# Swapping residues in a minibinder against a DUF6922 protein

The target was a DUF6922 domain-containing protein from the Microgenomates group.

Target sequence: MAKLPSFLKRYFWDVKFSNLDSKKRSTYIIERLLELGNINALHWVFKKYPQTTIKQIICQSPALSKKTANFWSLILDIPKNQIRCLQPDFQKIHKAIWPY

Starting binder sequence: MSEKEKEEGVKELIELLREVGEEDPEVAEELKKILEEHEGKISREYVKELLILAWFVFVEIKDPKLSKRFAKFLEYLQKVLKENQ

Modelled complex:
Amino acid sequence: MAKLPSFLKRYFWDVKFSNLDSKKRSTYIIERLLELGNINALHWVFKKYPQTTIKQIICQSPALSKKTANFWSLILDIPKNQIRCLQPDFQKIHKAIWPY
Amino acid sequence: MSEKEKEEGVKELIELLREVGEEDPEVAEELKKILEEHEGKISREYVKELLILAWFVFVEIKDPKLSKRFAKFLEYLQKVLKENQ
């Protein structure tokens, strides 16, 4: 089991931290830390995971906020048209399926 | 964008971060590390490290005045990063 360092525990209040696997739950971990992490958490993410993996997750994530996706697209040189949650039609389709 | 405009934009971002650092020792220390590591030499990596520090400040400090200044710096420096592609 590929465990996370304990200083990251505060970001994962909604699960049992000791059960998190950095390989099996990488999407969830990367999304959470890009959204909420401090400087040390961000350094850990970029050291732990290949940049290509991080970029792919940013492009495909339905869970990142627009603010977070816009920022990291600039930092990682991702064209905004490749980022699913930044597309105008994404919000329309998602809202129609999930009207609440 | 000319090299002079890039230098002015970076200088303004550093001044914003110094201003925040006057009241936040962690920001001041991290800024000092970035400046020492890059020795003032403008590069994509230097600009990105400054922007990451500014992002941390923006996320942690919900001051509307700083948020507007940060948004302007993002727009300005986005052009710098794209033009070098």
């Amino acid at each position: 089991m590929a465990k996370l360092p304990s200083f990251l525990k505060r970001y994962f209040w909604d699960v049992k931290f000791s059960n998190l696997d950095s390989k099996k739950r990488s999407t969830y971990i990367i999304e959470r830390l890009l959204e909420l992490g401090n400087i040390n958490a961000l350094h850990w993410v970029f050291k732990k995971y290949p940049q290509t993996t991080i970029k792919q997750i940013i492009c495909q994530s339905p869970a990142l906020s627009k603010k977070t996706a816009n920022f990291w697209s600039l930092i990682l040189d991702i064209p905004k048209n490749q980022i699913r949650c930044l597309q105008p039609d994404f919000q329309k389709i998602h809202k129609a399926i999930w009207p609440y | 964008m000319s090299e002079k405009e890039k230098e002015e934009g970076v200088k303004e971002l550093i001044e914003l971060l110094r201003e925040v650092g006057e009241e936040d020792p962690e920001v001041a220390e991290e800024l000092k590390k970035i400046l020492e590591e890059h020795e003032g030499k403008i590069s994509r990596e230097y600009v990105k490290e400054l922007l990451i520090l500014a992002w941390f400040v923006f996320v942690e400090i919900k001051d509307p005045k700083l948020s507007k200044r940060f948004a302007k710096f993002l727009e300005y420096l986005q052009k710098v990063l794209k033009e070098n592609q």

All structures and outcomes below came from a structural model, so they are plausible predictions that no experiment has checked.

## Round 1: Ile52Phe/Trp55Met/Phe56Glu

All three swaps fell on binder helix 3. Ile52 had rested against target Trp72 and Ile75, Trp55 against target Lys67, Thr68 and Phe71, and Phe56 against target Asn38 and Ile39.

The modelled interaction got weaker, and the starting sequence remained the working design. The model could not place the variant reliably. Crowding at 52, a lost ring at 55 or a charge beside target Ile39 could each have been responsible.

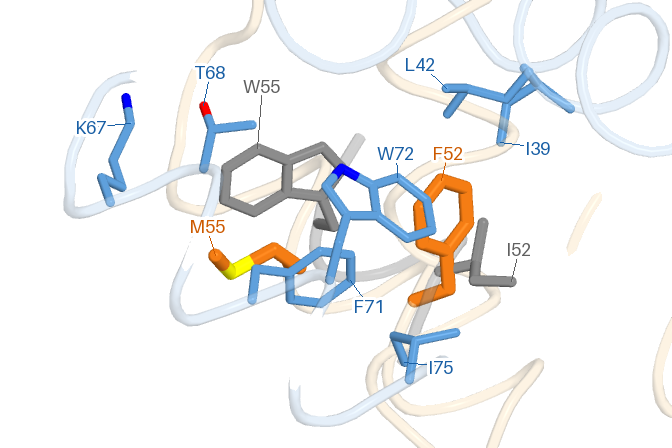
Trp55Met and Ile52Phe, overlaid on the earlier design's pose, with old side chains in gray, new ones in orange and target residues, including Phe71, Trp72 and Ile75, in blue. In every panel, a dashed line is a polar contact in that particular model; the text counts only contacts that most of the models share.

## Round 2: Arg44Lys/Phe56Leu/Leu74Ser

Binder Arg44 had formed a salt bridge with target Asp77, and Phe56 had touched target Asn38 and Ile39. On helix 4, the binder's Leu74 had met the target's Phe71 and Leu74.

Together the swaps were predicted to be harmless, but they were not kept. No dependable pose emerged, so contacts could not explain the result.

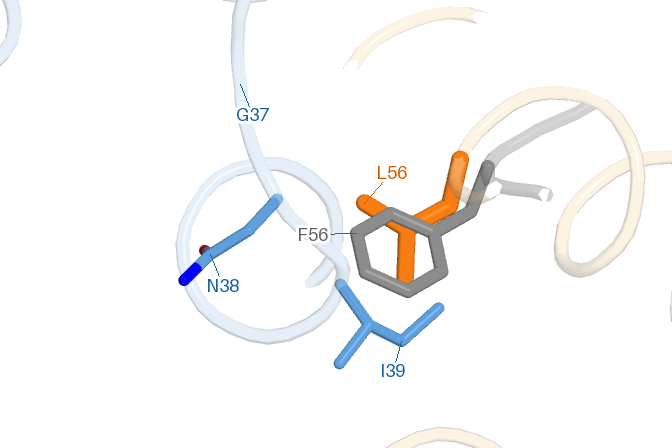
Phe56Leu beside target Gly37, Asn38 and Ile39.

## Round 3: Lys48Ile/Trp55Met/Gln85Ser

Binder Lys48 had paired with target Asp77 and hydrogen-bonded to the backbone of target Ile75. Trp55 had covered target Lys67, Thr68 and Phe71, while the terminal Gln85 only grazed target Asp77.

By the model, this variant was less likely to bind, and it was dropped. Its placement was uncertain, but isoleucine cannot make lysine's polar bonds, and methionine again removed the ring at 55. Either loss may have mattered.

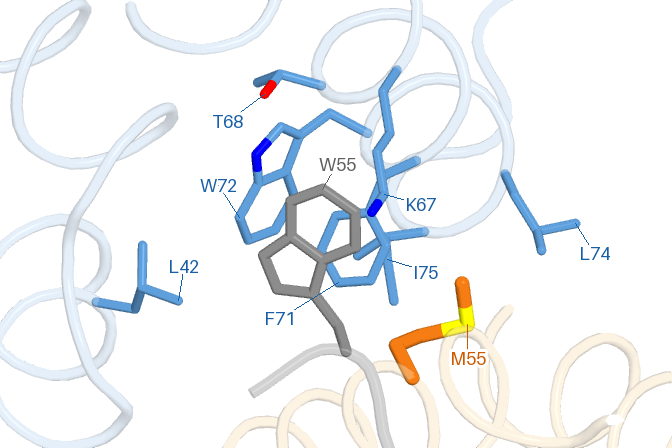
Trp55Met with target residues including Lys67, Thr68, Phe71 and Trp72.

## Round 4: Ile52Val/Val59Arg/Leu74Ile

Binder Ile52 had leaned on target Trp72 and Ile75, and binder Leu74 on target Phe71 and Leu74. Val59, further along helix 3, had no lasting contact.

The modelled interface improved, and this became the working design. Arg59 lay against target Leu36 and hydrogen-bonded to the backbone of target Glu35 and Leu36. Val52 touched target Phe71 and Ile75, while Ile74 lost steady contact. Among other shifts, binder Glu30 gained a hydrogen bond to target His43, and Phe58 left target Lys67. Arginine's long reach and its ability to donate hydrogen bonds to carbonyls made it a plausible contributor, though it was never tested alone.

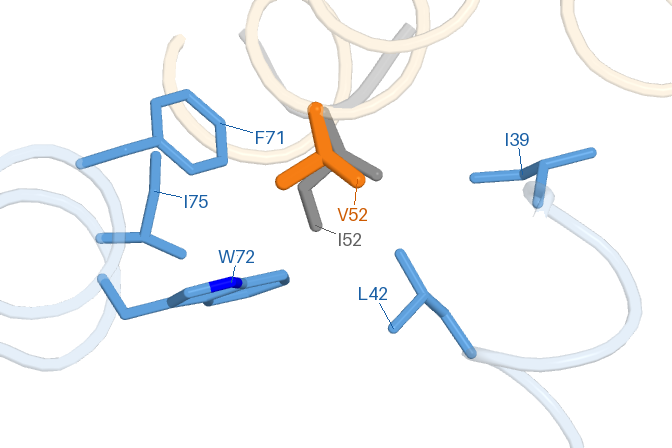
Ile52Val with target Ile39, Leu42, Phe71, Trp72 and Ile75.

## Round 5: Lys33Arg/Val52Ile/Trp55Phe

Lys33, on binder helix 2, had no regular target partner. Val52 had touched target Phe71 and Ile75, and Trp55 now sat on target Phe71 and Trp72.

The variant was expected to bind about equally well, so the working design stood. Arg33 found no partner, Ile52 touched target Ile75, and Phe55 kept target Phe71. Binder Glu26 and Leu51 picked up target Ile39 and Ile75, respectively. A smaller ring seemed sufficient at 55.

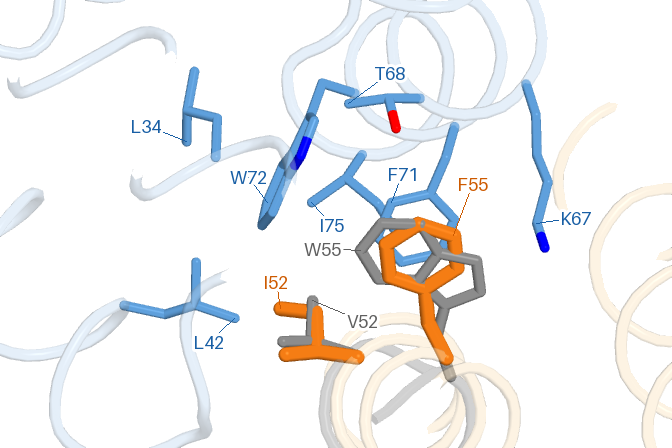
Val52Ile and Trp55Phe near target Phe71, Trp72 and Ile75.

## Round 6: Trp55Phe/Phe58Glu/Ala71Gln

Of these binder residues, only Trp55 had been in steady contact, with target Phe71 and Trp72. Phe58 sat on helix 3 and Ala71 on helix 4.

The result was expected to be a stronger binder, and all three swaps were carried forward. Glu58 formed a salt bridge with target Lys67, Phe55 lay against target Lys67 and Phe71, and Gln71 stayed uninvolved. Binder Arg59 traded its backbone hydrogen bond to target Leu36 for one to Leu34. Since Trp55Phe had been part of a neutral set in round 5, the new charge pair was the likeliest explanation, although it was not isolated.

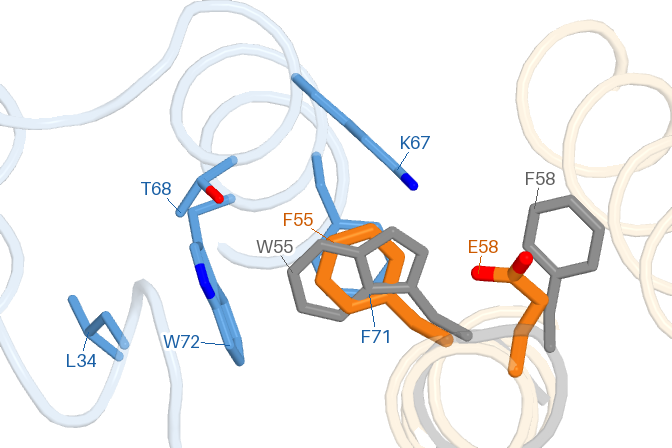
Trp55Phe and Phe58Glu with target Leu34, Lys67, Thr68, Phe71 and Trp72.

## Round 7: Glu26Leu/Glu30Arg/Leu51Asn

On binder helix 2, Glu26 had hydrogen-bonded to target Asn40, and Glu30 had both touched and hydrogen-bonded to target His43. Leu51, on helix 3, had brushed target Phe71 and Ile75.

The modelled interface deteriorated sharply, and the set was discarded. Only glancing contacts remained: Leu26 with target Asn40, Arg30 with target Ile39 and His43, and Asn51 with target Phe71 and Ile75. Losing the glutamates' hydrogen bonds probably hurt, and a polar asparagine beside hydrophobic target residues may have added to the cost.

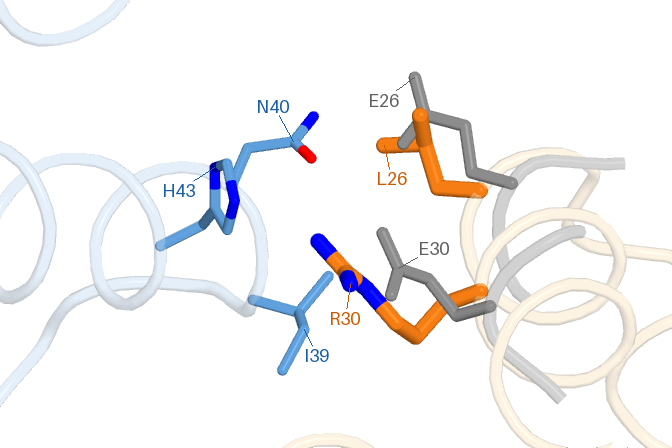
Glu30Arg and Glu26Leu opposite target Ile39, Asn40 and His43.

## Round 8: Phe56Val

Binder Phe56 had spread across target Gly37, Asn38, Ile39, Leu42 and Trp72.

This lone swap was predicted to be helpful and joined the working design. Val56 touched just target Asn38 and Ile39, but binder Leu51 now settled on target Phe71 and Leu53 on target Ile39. Arg59 gave up its bond to target Leu34. The bulky ring may have propped helix 3 away from the target, with valine letting its neighbours close in. Touching more residues had not made phenylalanine the better fit.

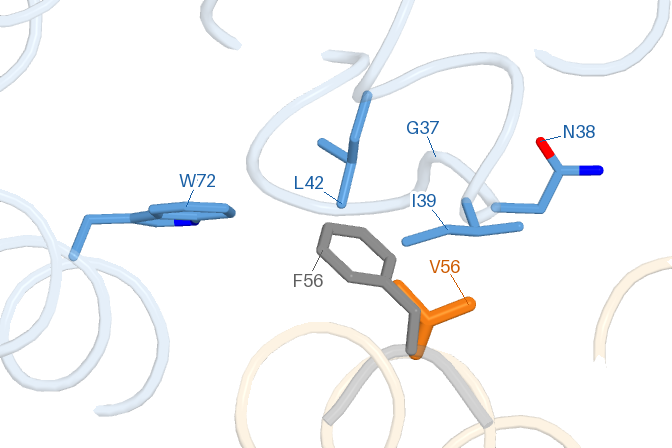
Phe56Val with target Gly37, Asn38, Ile39, Leu42 and Trp72.

## Round 9: Ile74Met/Lys82Arg

Both swaps were on binder helix 4. Ile74 had no persistent contact, and Lys82 had sat near the similarly charged target Lys80.

The modelled interaction got stronger, and both were kept. Met74 still lacked a steady partner. Arg82 stayed near target Lys80 but also lay against target Leu74. Binder Arg59 regained its bond to the backbone of target Leu36, while Phe55 lost touch with target Lys67. The extra packing at 82 may have helped, though an indirect effect of methionine could not be excluded.

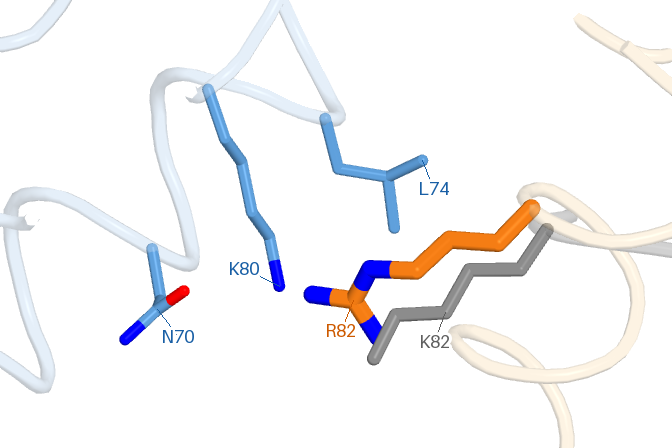
Lys82Arg near target Asn70, Leu74 and Lys80.

## Round 10: Val27Ile

Val27, on binder helix 2, had not consistently touched the target.

Predicted binding stayed about level, and the swap was not adopted. Ile27 made no steady contact either, which probably explained why an extra carbon mattered little. Neighbouring Glu26 gained a hydrogen bond to target Asn40, without evident benefit.

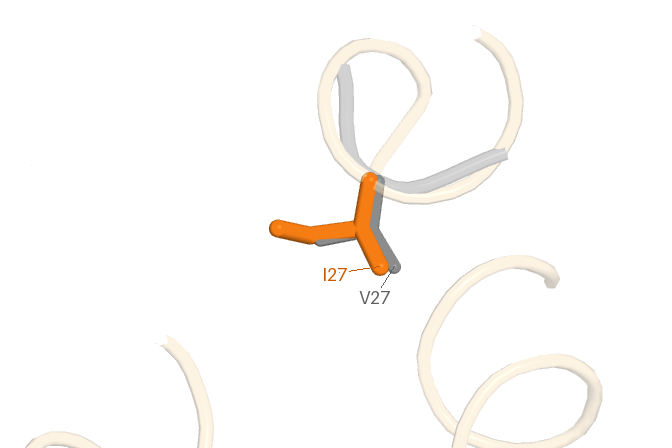
Val27Ile on the binder, with no target residue near enough to draw.

## Round 11: Val52Ile/Phe73Ala

Binder Val52 had nestled among target Phe71, Trp72 and Ile75. Phe73, on helix 4, had no stable target contact.

The model found this variant about as likely to bind, leaving the working design in place. Ile52 met the same residues as valine, and Ala73 met none. The hydrophobic patch apparently accepted either branched side chain.

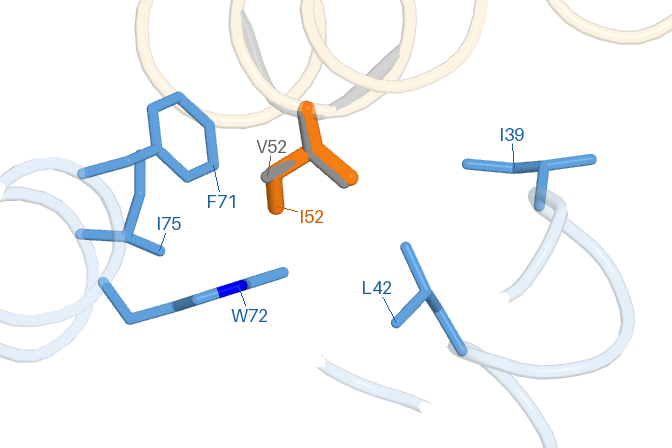
Val52Ile facing target Phe71, Trp72 and Ile75.

## Round 12: Val52Ile/Gln78Thr

Binder Val52, which touched target Phe71, Trp72 and Ile75, was swapped this time alongside Gln78, which had reached target Leu74 from helix 4.

The pair was predicted to be harmless but brought no gain and was left out. Both new residues kept their predecessors' partners, suggesting that the packing at 78 did not need glutamine's length.

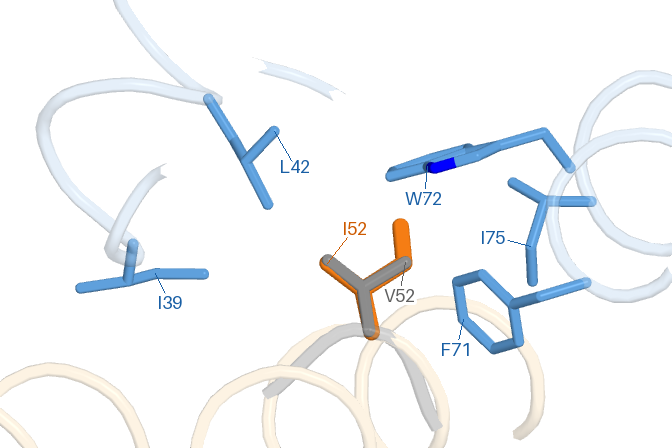
Val52Ile amid target Ile39, Leu42, Phe71, Trp72 and Ile75.

## Round 13: Val57Leu/Glu60Gln/Lys68Arg

Val57 and Glu60 on binder helix 3, and Lys68 on helix 4, had all lacked lasting target contacts.

The variant was expected to be a weaker binder and was set aside. None of the replacements engaged the target either, so the contacts offered no explanation. Altered packing or charge within the binder was one possibility.

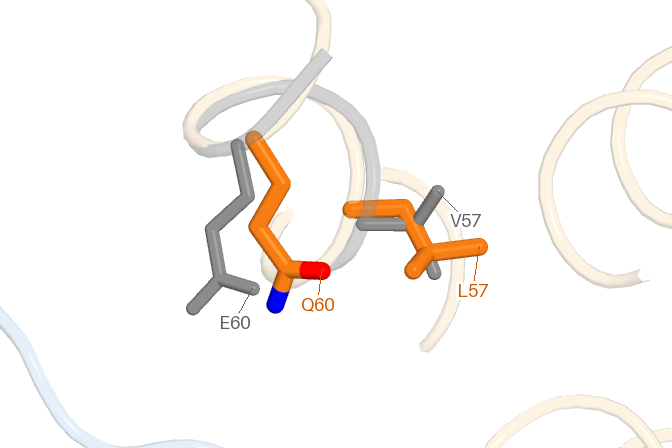
Glu60Gln and Val57Leu, with no target residue within drawing range.

## Round 14: Lys48Asp/Phe55Tyr/Gln85Phe

Binder Lys48 had lain against target Ile75, bonded to its backbone and paired with target Asp77. Gln85 had hydrogen-bonded to that same aspartate, and Phe55 had rested on target Thr68, Phe71 and Trp72.

The modelled interaction got much weaker, and nothing was carried forward. Asp48 kept only the packing on target Ile75, and Phe85 had no steady partner. Tyr55 retained its packing and added hydrogen bonds to target Thr68 and the backbone of Leu34. Binder Arg44 and Leu51 gained contacts with target Ile75, but Glu30 lost its bond to target His43 and Leu53 left target Ile39.

The likeliest cause was stripping partners from target Asp77 while putting a negative charge nearby. Tyrosine's own effect could not be separated out.

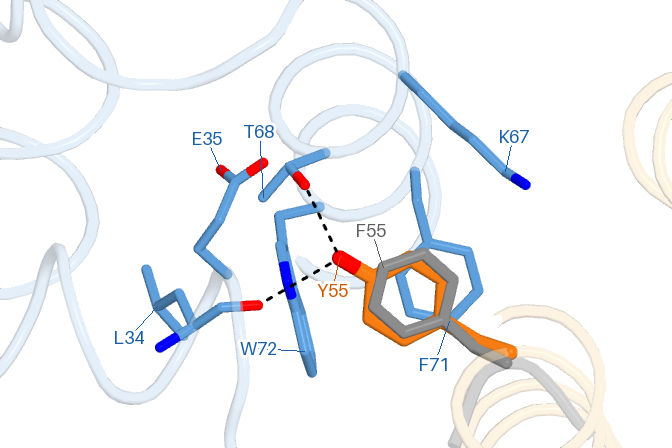
Phe55Tyr with target residues including Leu34, Thr68, Phe71 and Trp72.

## Round 15: Glu8Arg/Glu37Lys

These charge reversals fell on binder helices 1 and 2, where neither glutamate had a regular target partner.

The modelled interface was essentially unchanged, and the working design stayed. Arg8 and Lys37 found no partners either, so charge seemed to matter little at these positions.

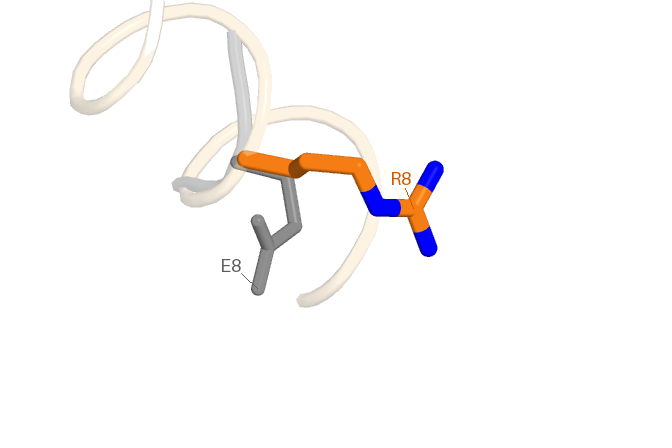
Glu8Arg, with the target too distant to be drawn.

## Round 16: Glu30Ser/Gln78Arg/Gln85Glu

Binder Glu30 had touched target Ile39 and His43, hydrogen-bonding to the latter. Gln78 had leaned on target Leu74, and Gln85 had bonded to target Asp77.

The combination was predicted to be harmful and was rejected. Ser30 merely skimmed target Ile39, Arg78 kept target Leu74, and Glu85 lost contact, although binder Glu26 gained a bond to target Asn40. Serine was probably too short to reach target His43, and target Asp77 may have repelled the new glutamate.

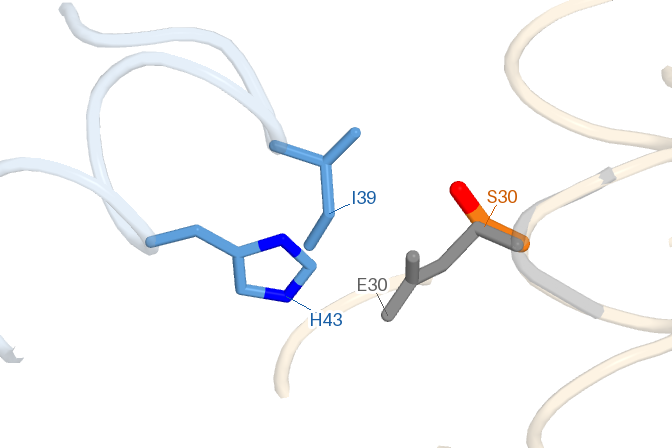
Glu30Ser beside target Ile39 and His43.

## The final design and what the target wants

The best design was the one from round 9, which was expected to be a far stronger binder than the start. It carried Ile52Val/Trp55Phe/Phe56Val/Phe58Glu/Val59Arg/Ala71Gln/Leu74Met/Lys82Arg.

Final binder sequence: MSEKEKEEGVKELIELLREVGEEDPEVAEELKKILEEHEGKISREYVKELLVLAFVVEREIKDPKLSKRFQKFMEYLQKVLRENQ

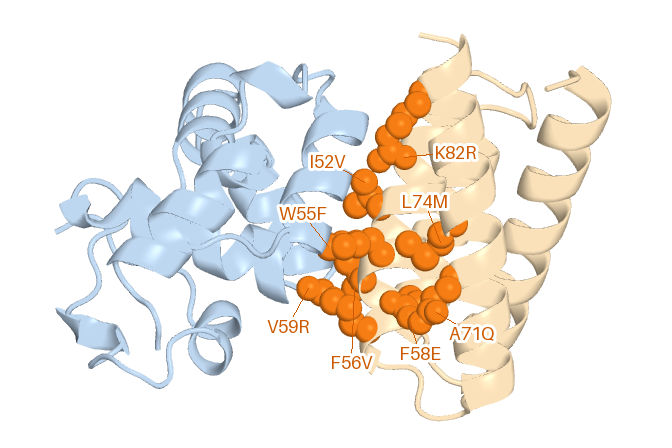
The whole final complex, with the target in pale blue, the binder in pale orange and side chains that differ from the start as orange spheres.

The predictions favored a hydrophobic face on binder helix 3 against target Phe71, Trp72 and Ile75, with leucine at 51, valine or isoleucine at 52, and phenylalanine or tryptophan at 55. The clearest single lesson was at 56, where compact valine suited the surface around target Asn38 better than phenylalanine, and binder Leu53 then reached target Ile39.

Around that core, the favored designs supplied polar partners: Arg44, Lys48 and Gln85 for target Asp77, Glu58 for target Lys67, Glu30 for target His43, and Arg59 for the target backbone from Glu35 to Gly37. On helix 4, Gln78 (or threonine), Leu81 and Arg82 covered target Leu74.

The model disfavored sets that removed the partners of target Asp77 or His43, especially with an acid at 48 or arginine at 30, as well as both sets with methionine at 55. Those warnings came from combined swaps, so the share owed to each residue remained an inference.